The target is an excisionase family DNA-binding protein.

Target sequence: MATPTLTPRDAARQAADLVQSARSLAIDGREIPLSDELKDGLRELLRHIAAGDEVDVVARPEYLSTQQAAEILRVSRPTLVKMLDEGLIRYERPGTHRRIPKQALEEYLVAEAQARKQALEDLAETFDSELPDEVVSTR

Starting nanobody (VHH), numbered sequentially along the chain: QLQLVESGGGLVQAGGSLRLSCTASGSAMSMGWFRQGPGKEREFVAVIFYVGGRTYYVDSVKGRFTISRDNAKNTLYLQMNSLKSEDTAVYYCAARIPYSGSSIYWGKGTRVTVSS

This is the structural model for those sequences.
């Protein structure tokens, strides 16, 4: 079926519908998977554009309490607080309560998983390739 | 910048024991030991993670070496038992922190010599 010439708002509406069932997005022929979160964000944006709304994109981080973050890490709350105070996980304290951006906890978990993967690779190969350029020991 | 200072190296007879220590200037996500023997490349020995205390050891030291840490003192230990001449090396403390990319921090090393 031939597609008629679309206005920008009509094109946005059509794109919103396509994204709803899509599993990936192709950019210059390269497919990138669409997570449910990315899909939902794209559909919401496209719906507003299709409606002719003025759109501002605002990021609002999801926050965790110290207890919630401790439960995710499977540590005691005092241990979690020590980790925050020592800079292992970034956090905010806008008043009297610490709050942890969920992304900060996710970044810690990713970094820890990468360090664990490296340790397992070191066991398999008995080598220290991938060392950073900086070695603190003599300088 | 994380600073690491090792101690506890020395001369010991085969079959003997040594305990290495490494004091860090702050907390680390993981801390471990590497070693470099004469004429060899630096090799992984053991690592321990802050969360959960999970440990990994190279097979050649399993059952003989024990890695541990005291998070309150930011101190890493390596208990080395049943030492062999093959364990002769400079032992380096190493640490990783999150948000620093792939950077690893190294101590200056402490020498362990195992004589027969």
């Amino acid at each position: 079926m031939a597609t008629p010439t679309l206005t920008p708002r009509d094109a946005a509406r059509q794109a919103a519908d396509l994204v709803q069932s899509a599993r990936s997005l192709a950019i210059d022929g390269r497919e990138i998977p669409l997570s449910d979160e990315l899909k939902d964000g794209l559909r919401e944006l496209l719906r507003h554009i299709a409606a002719g709304d003025e759109v501002d994109v605002v990021a609002r981080p999801e926050y965790l309490s110290t207890q919630q973050a401790a439960e995710i890490l499977r540590v005691s709350r005092p241990t979690l607080v020590k980790m925050l105070d020592e800079g292992l996980i970034r956090y905010e304290r806008p008043g009297t309560h610490r709050r942890i951006p969920k992304q900060a906890l996710e970044e810690y978990l990713v970094a820890e998983a990468q360090a664990r993967k490296q340790a397992l690779e070191d066991l398999a190969e008995t080598f220290d390739s991938e060392l950073p350029d900086e070695v603190v020991s003599t300088r | 910048q994380l600073q690491l200072v090792e101690s506890g190296g020395g001369l010991v007879q085969a079959g003997g024991s040594l305990r290495l220590s490494c004091t860090a200037s702050g907390s680390a996500m993981s801390m471990g030991w590497f070693r470099q023997g004469p004429g060899k490349e630096r090799e992984f020995v053991a690592v321990i993670f802050y969360v959960g205390g999970r440990t990994y050891y190279v097979d050649s030291v399993k059952g003989r070496f024990t890695i541990s840490r005291d998070n309150a003192k930011n101190t890493l230990y390596l208990q080395m038992n049943s030492l062999k001449s093959e364990d002769t090396a400079v032992y380096y403390c190493a640490a990783r922190i999150p948000y620093s990319g792939s950077s690893i921090y190294w101590g200056k090393g402490t020498r362990v010599t195992v004589s027969s």

All structures and binding effects described here are computed predictions, and none has been measured.

## Variant 1: G101P

With G101P, predicted binding stays about where it was. The binder's G101 has no lasting contact with the target, and proline only grazes target Q114. Any stiffening of the loop brings no evident benefit, so the starting design remains the parent sequence.

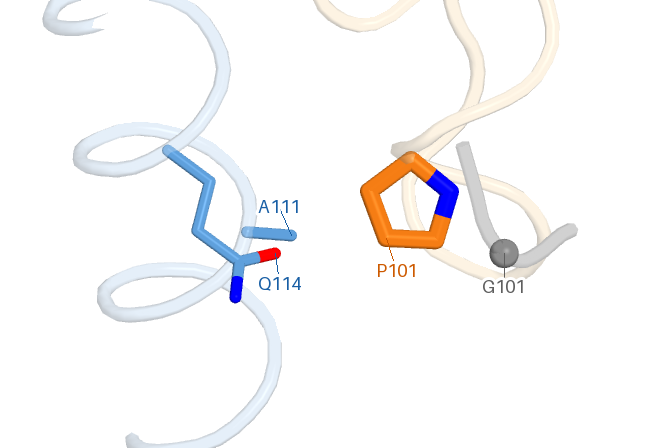
G101P beside target A111 and Q114, with the old binder laid onto the new pose, the old residue in gray, the new in orange and the target's residues in blue. Throughout, dashed lines are the polar contacts of just the one model drawn; only those that persist from model to model count as bonds in the text.

## Variant 2: V47L/Y50V

Predicted affinity for the V47L/Y50V variant falls sharply. In the parent sequence, V47 brushes target A119, while Y50 rests against target M83 and L88. The variant has no reliable binding mode. Valine may be too short to replace the ring, or leucine may crowd its surroundings, but the effects cannot be separated.

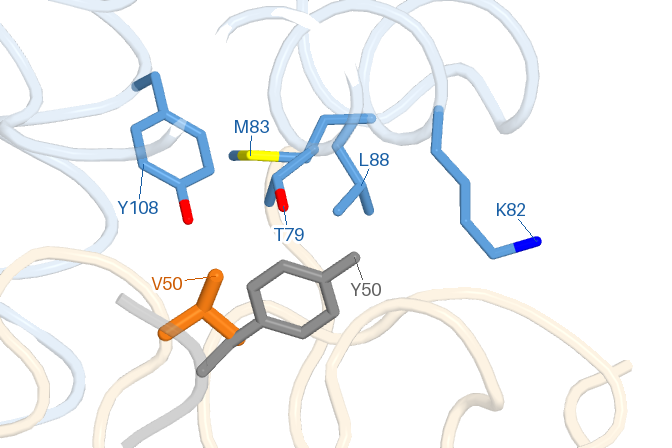
Y50V with target T79, K82, M83, L88 and Y108.

## Variant 3: M29I/R54V/G101P

In terms of modelled binding, M29I/R54V/G101P is an improvement over the parent sequence. Binder I29 keeps methionine's contacts with Y108, A111 and E112 on a target helix. R54V removes a positive charge close to target R116, leaving a valine that scarcely reaches it. Binder P101 has no steady partner, while binder R96 gains contact with target Q118. Relief of charge repulsion is a plausible cause, although R54V is not tested alone. All three swaps are carried forward.

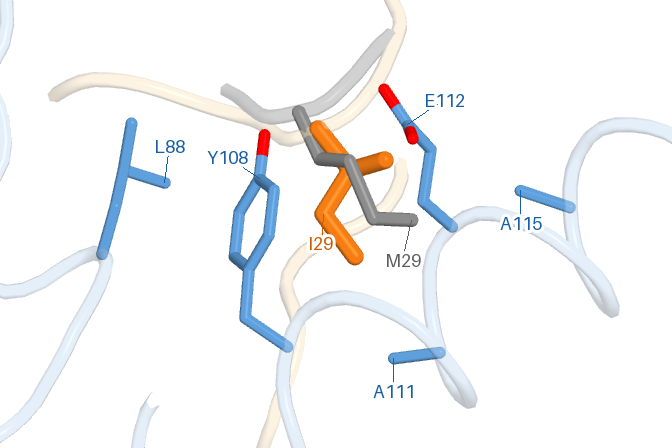
M29I with target L88, Y108, A111, E112 and A115.

## Variant 4: I104T

Following I104T, the nanobody is expected to bind the target more tightly. Isoleucine makes only a glancing contact with target E134, and the smaller, more polar threonine has no persistent partner, so the contacts do not explain the gain. The swap joins the parent sequence.

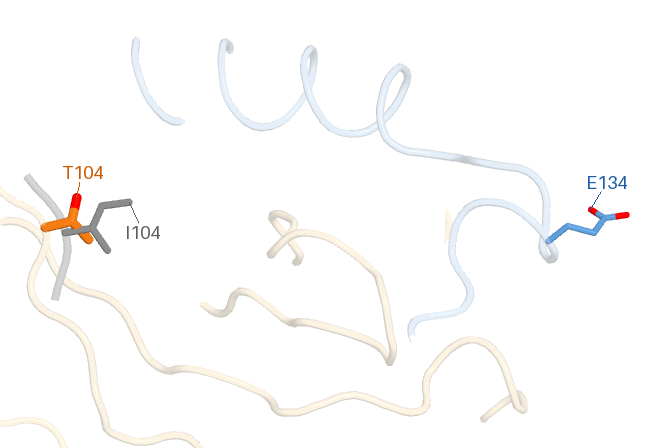
I104T with target E134.

## Variant 5: V51F/R96L/P98I

With V51F/R96L/P98I, computed binding drops steeply. All three parent residues touch the target: V51 meets its V75, M83 and Y108, R96 its A115 and Q118, and P98 its L88 and Y108. Reshaping these contacts together leaves no credible model of the complex, and no single swap can be blamed.

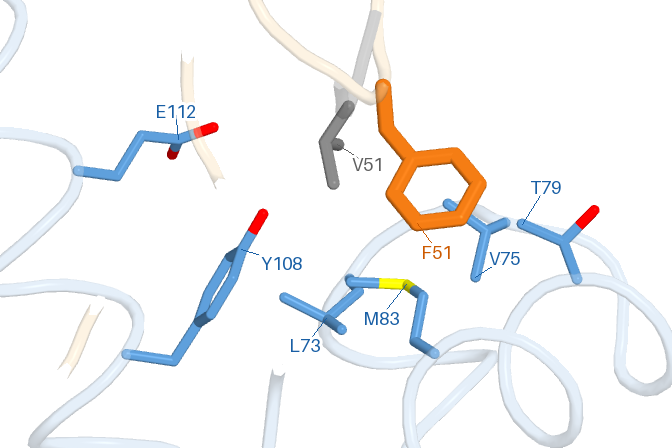
V51F laid onto the earlier design's pose, with target L73, V75, T79, M83, Y108 and E112.

## Variant 6: F49V/Y56M/P98Y

Predicted affinity for the F49V/Y56M/P98Y variant is far lower. In the parent sequence, F49 covers target E112, A115 and R116, and Y56 continues along that helix over R116, L120 and L123. The variant removes both rings and puts a bulky tyrosine where proline meets target L88 and Y108. Any of these changes could explain why it finds no dependable placement.

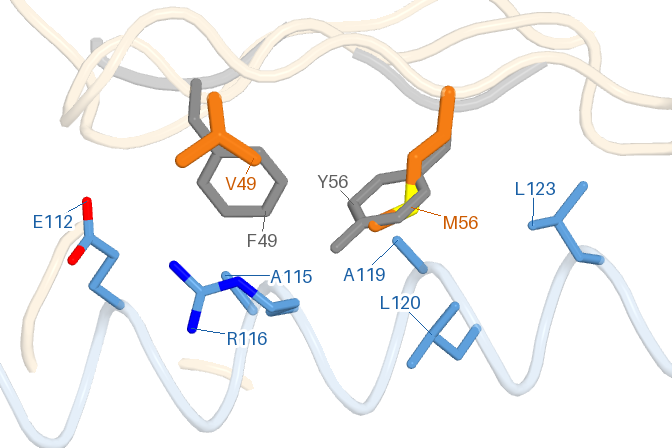
Y56M and F49V laid onto the earlier design's pose, with target E112, A115, R116, A119, L120 and L123.

## Variant 7: A28E

For modelled binding, A28E is a large step backward from the parent sequence. Binder A28 only skims target L88, yet glutamate here leaves the complex without a well-defined arrangement. A longer, charged side chain is probably hard to accommodate beside that leucine, suggesting that even a marginal contact can restrict what fits.

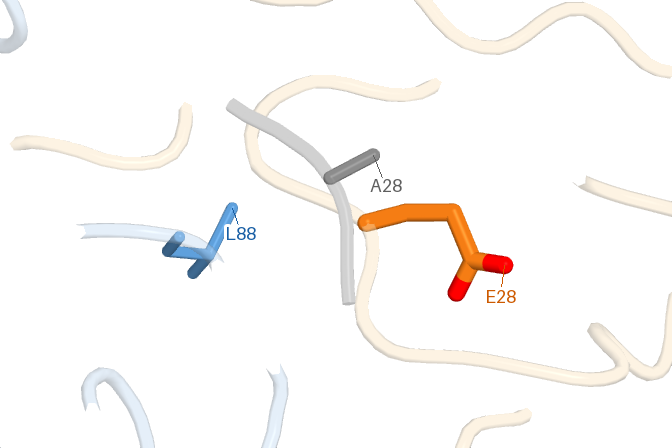
A28E laid onto the earlier design's pose, with target L88.

## Variant 8: Y50R/I97S

Following Y50R/I97S, the binder is predicted to hold the target more tightly. Arginine gives up tyrosine's contact with target M83, but still lies against target L88 and adds a salt bridge to target E86. Its long aliphatic stem and charged tip suit this pairing of a hydrophobic and an acidic residue.

Binder position 97 has no steady target contact before or after. Elsewhere, binder Y99 gains hydrogen bonds to the backbone of target G87 and L88, while binder F49 loses target E112. The salt bridge probably helps, though serine may also influence the loop carrying Y99. Both swaps are kept.

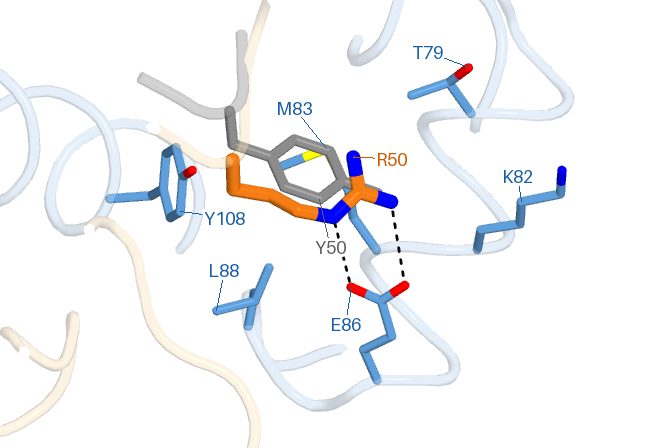
Y50R with target T79, K82, M83, E86, L88 and Y108.

## Variant 9: R50E

With R50E, predicted binding goes down sharply. The swap puts a negative charge where arginine pairs with target E86 and leans on target L88, and no trustworthy pose emerges. The likely reason is that attraction to E86 becomes repulsion.

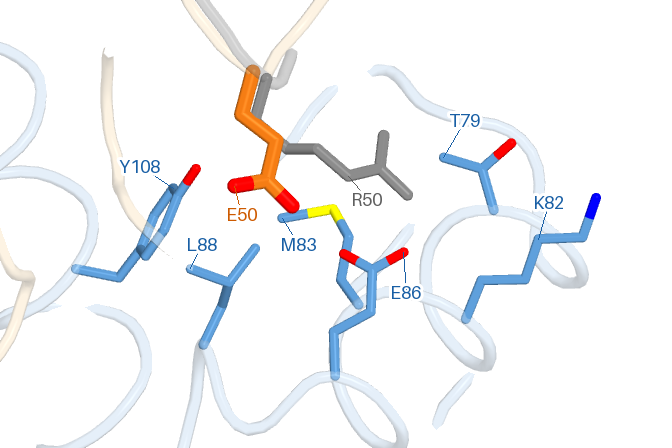
R50E laid onto the earlier design's pose, with target K82, M83, E86 and L88 among the residues drawn.

## Variant 10: P98W

Computed affinity for the P98W variant is much reduced. Tryptophan retains proline's contact with target L88 and adds a hydrogen bond to the backbone of target G87. However, binder Y99 loses its packing against G87 and its hydrogen bonds to the G87 and L88 backbone. Proline may hold its neighbor in position, a role that the new bond apparently cannot make up for.

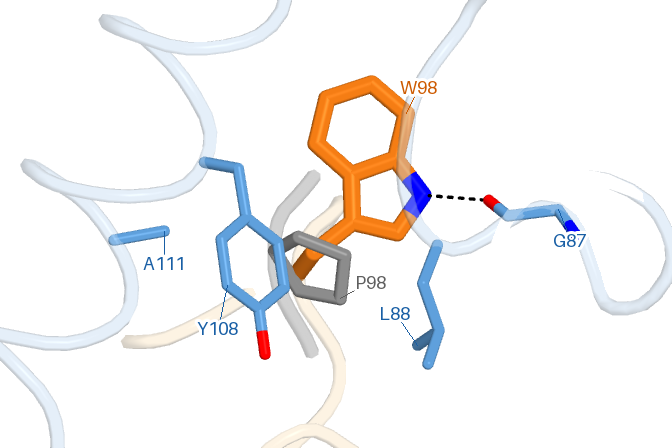
P98W with target G87, L88, Y108 and A111.

## Variant 11: R50Y/P101G

In predicted binding, R50Y/P101G is a step back from the parent sequence. The restored tyrosine recovers target M83 but forfeits the salt bridge to target E86, and glycine loses the contact that P101 now makes with target A111. Binder Y99 also loses its hydrogen bond to target L88. Several starting contacts return, including binder F49 with target E112 and binder V51 with target V75, without compensating. This supports keeping R50 and P101, though their contributions are not separated.

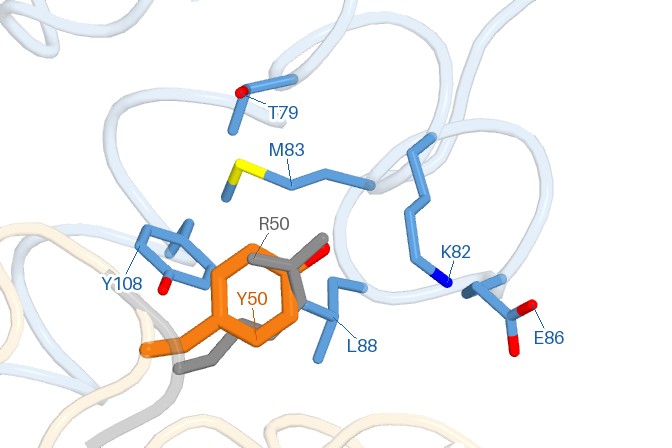
R50Y with target T79, K82, M83, E86, L88 and Y108.

## Variant 12: S27G/I29E/P98G

Following S27G/I29E/P98G, the nanobody is expected to bind far less tightly. S27G removes the hydroxyl from a residue that hydrogen-bonds to target E86, I29E places an acid near target E112, and P98G presumably loosens the loop beside target L88. Each could be costly, but the variant yields no settled complex in which to examine them.

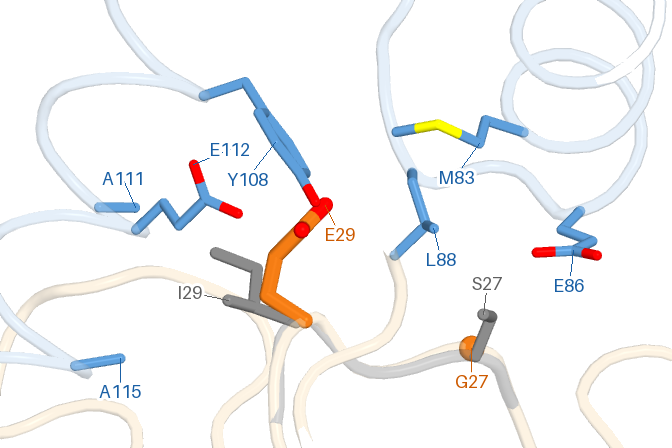
I29E and S27G laid onto the earlier design's pose, with target M83, E86, L88, Y108, A111, E112 and A115.

## Variant 13: P98I/P101N

With P98I/P101N, modelled binding falls a long way. Binder I98 contacts target Y108 instead of L88, and N101 loses proline's contact with target A111. As with P98W, binder Y99 gives up its hydrogen bonds to target G87 and L88. The repeated loss strengthens the inference that P98 positions Y99, although P101N may contribute.

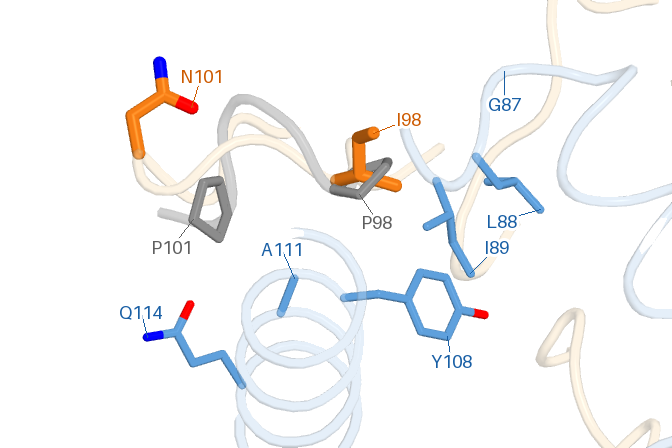
P98I and P101N with target G87, L88, I89, Y108, A111 and Q114.

## Variant 14: V51F

Predicted affinity for the V51F variant goes down. Valine sits against target M83 and Y108, whereas phenylalanine leaves Y108 and spreads across target T79, K82, M83 and L88. Binder R50 loses its packing and Y99 its hydrogen bond with that leucine, and binder Y56 trades a hydrogen bond to target R116 for contact with target A119. The larger ring seems to reach more residues at its neighbors' expense.

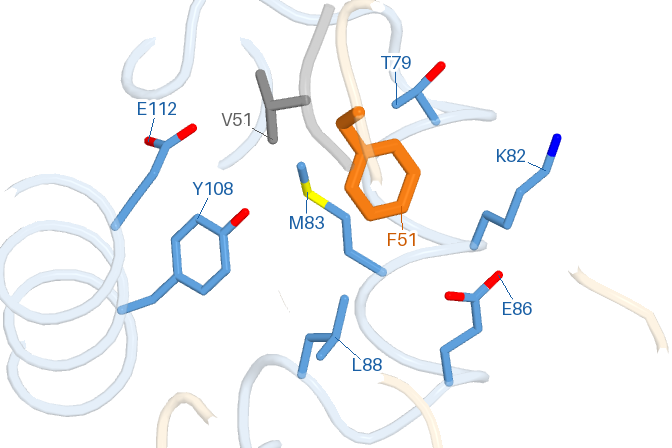
V51F with target T79, K82, M83, E86, L88, Y108 and E112.

## Variant 15: A28P/Y56S/Y99F

In terms of computed binding, A28P/Y56S/Y99F is a major setback relative to the parent sequence. Binder Y99 hydrogen-bonds to the backbone of the target loop from G87 to R90, and phenylalanine lacks its hydroxyl. Serine is probably too short to replace Y56 against target R116 and L120, while P28 constrains the binder near target L88. No convincing bound arrangement results, and the share of each swap is unknown.

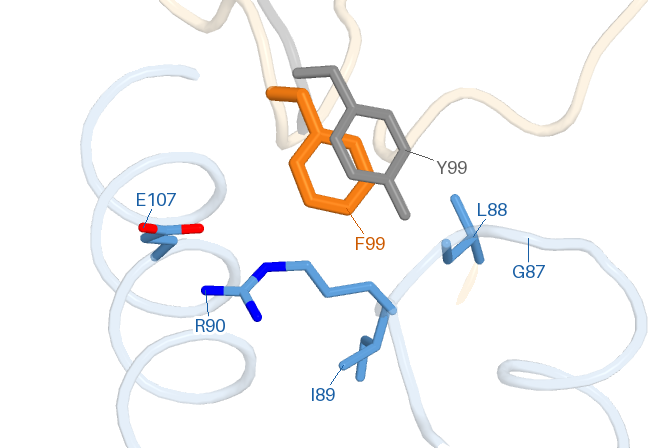
Y99F laid onto the earlier design's pose, with target G87, L88, I89, R90 and E107.

## The resulting design and the target's preferences

The best design is variant 8, which carries M29I/Y50R/R54V/I97S/G101P/I104T and is predicted to bind far better than the starting nanobody.

Final sequence: QLQLVESGGGLVQAGGSLRLSCTASGSAISMGWFRQGPGKEREFVAVIFRVGGVTYYVDSVKGRFTISRDNAKNTLYLQMNSLKSEDTAVYYCAARSPYSPSSTYWGKGTRVTVSS

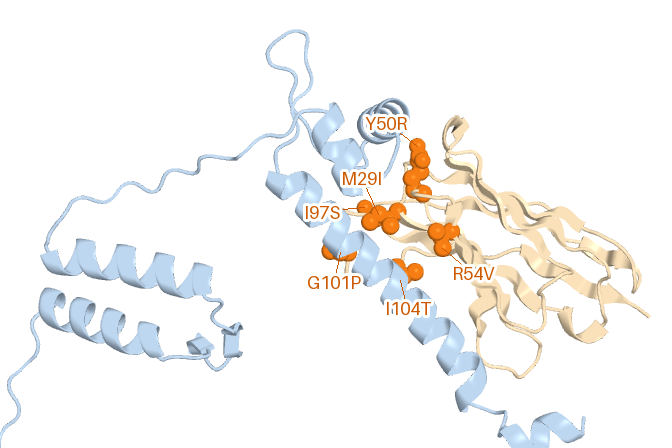
The final complex, with the target in pale blue, the binder in pale orange and side chains that differ from the start as orange spheres.

Around target E86 and the loop that follows it, the predictions favor polar contacts supported by close packing. The binder supplies a hydrogen-bonding serine at 27, arginine at 50 for the salt bridge, and tyrosine at 99 for the target backbone, apparently positioned by proline at 98. At binder position 51, compact valine suits target M83 and Y108 better than phenylalanine.

Along the helical stretch from target Y108 to T126, the favored design presents mostly hydrophobic side chains: I29, V58, P101 and the aromatic F34, F44, F49 and Y56, with R96 packing alongside. An uncharged residue at binder position 54 and a small polar one at 104 also accompany better predicted binding. Of these choices, only threonine at 104 shows a gain in isolation.

The predictions argue against glutamate at binder positions 28 and 50, a bulky ring at 51, and replacement of P98. More tentatively, they disfavor positive charge beside target R116, an acid at binder position 29, and loss of the binder's rings at 49 and 56 or its hydroxyl at 99.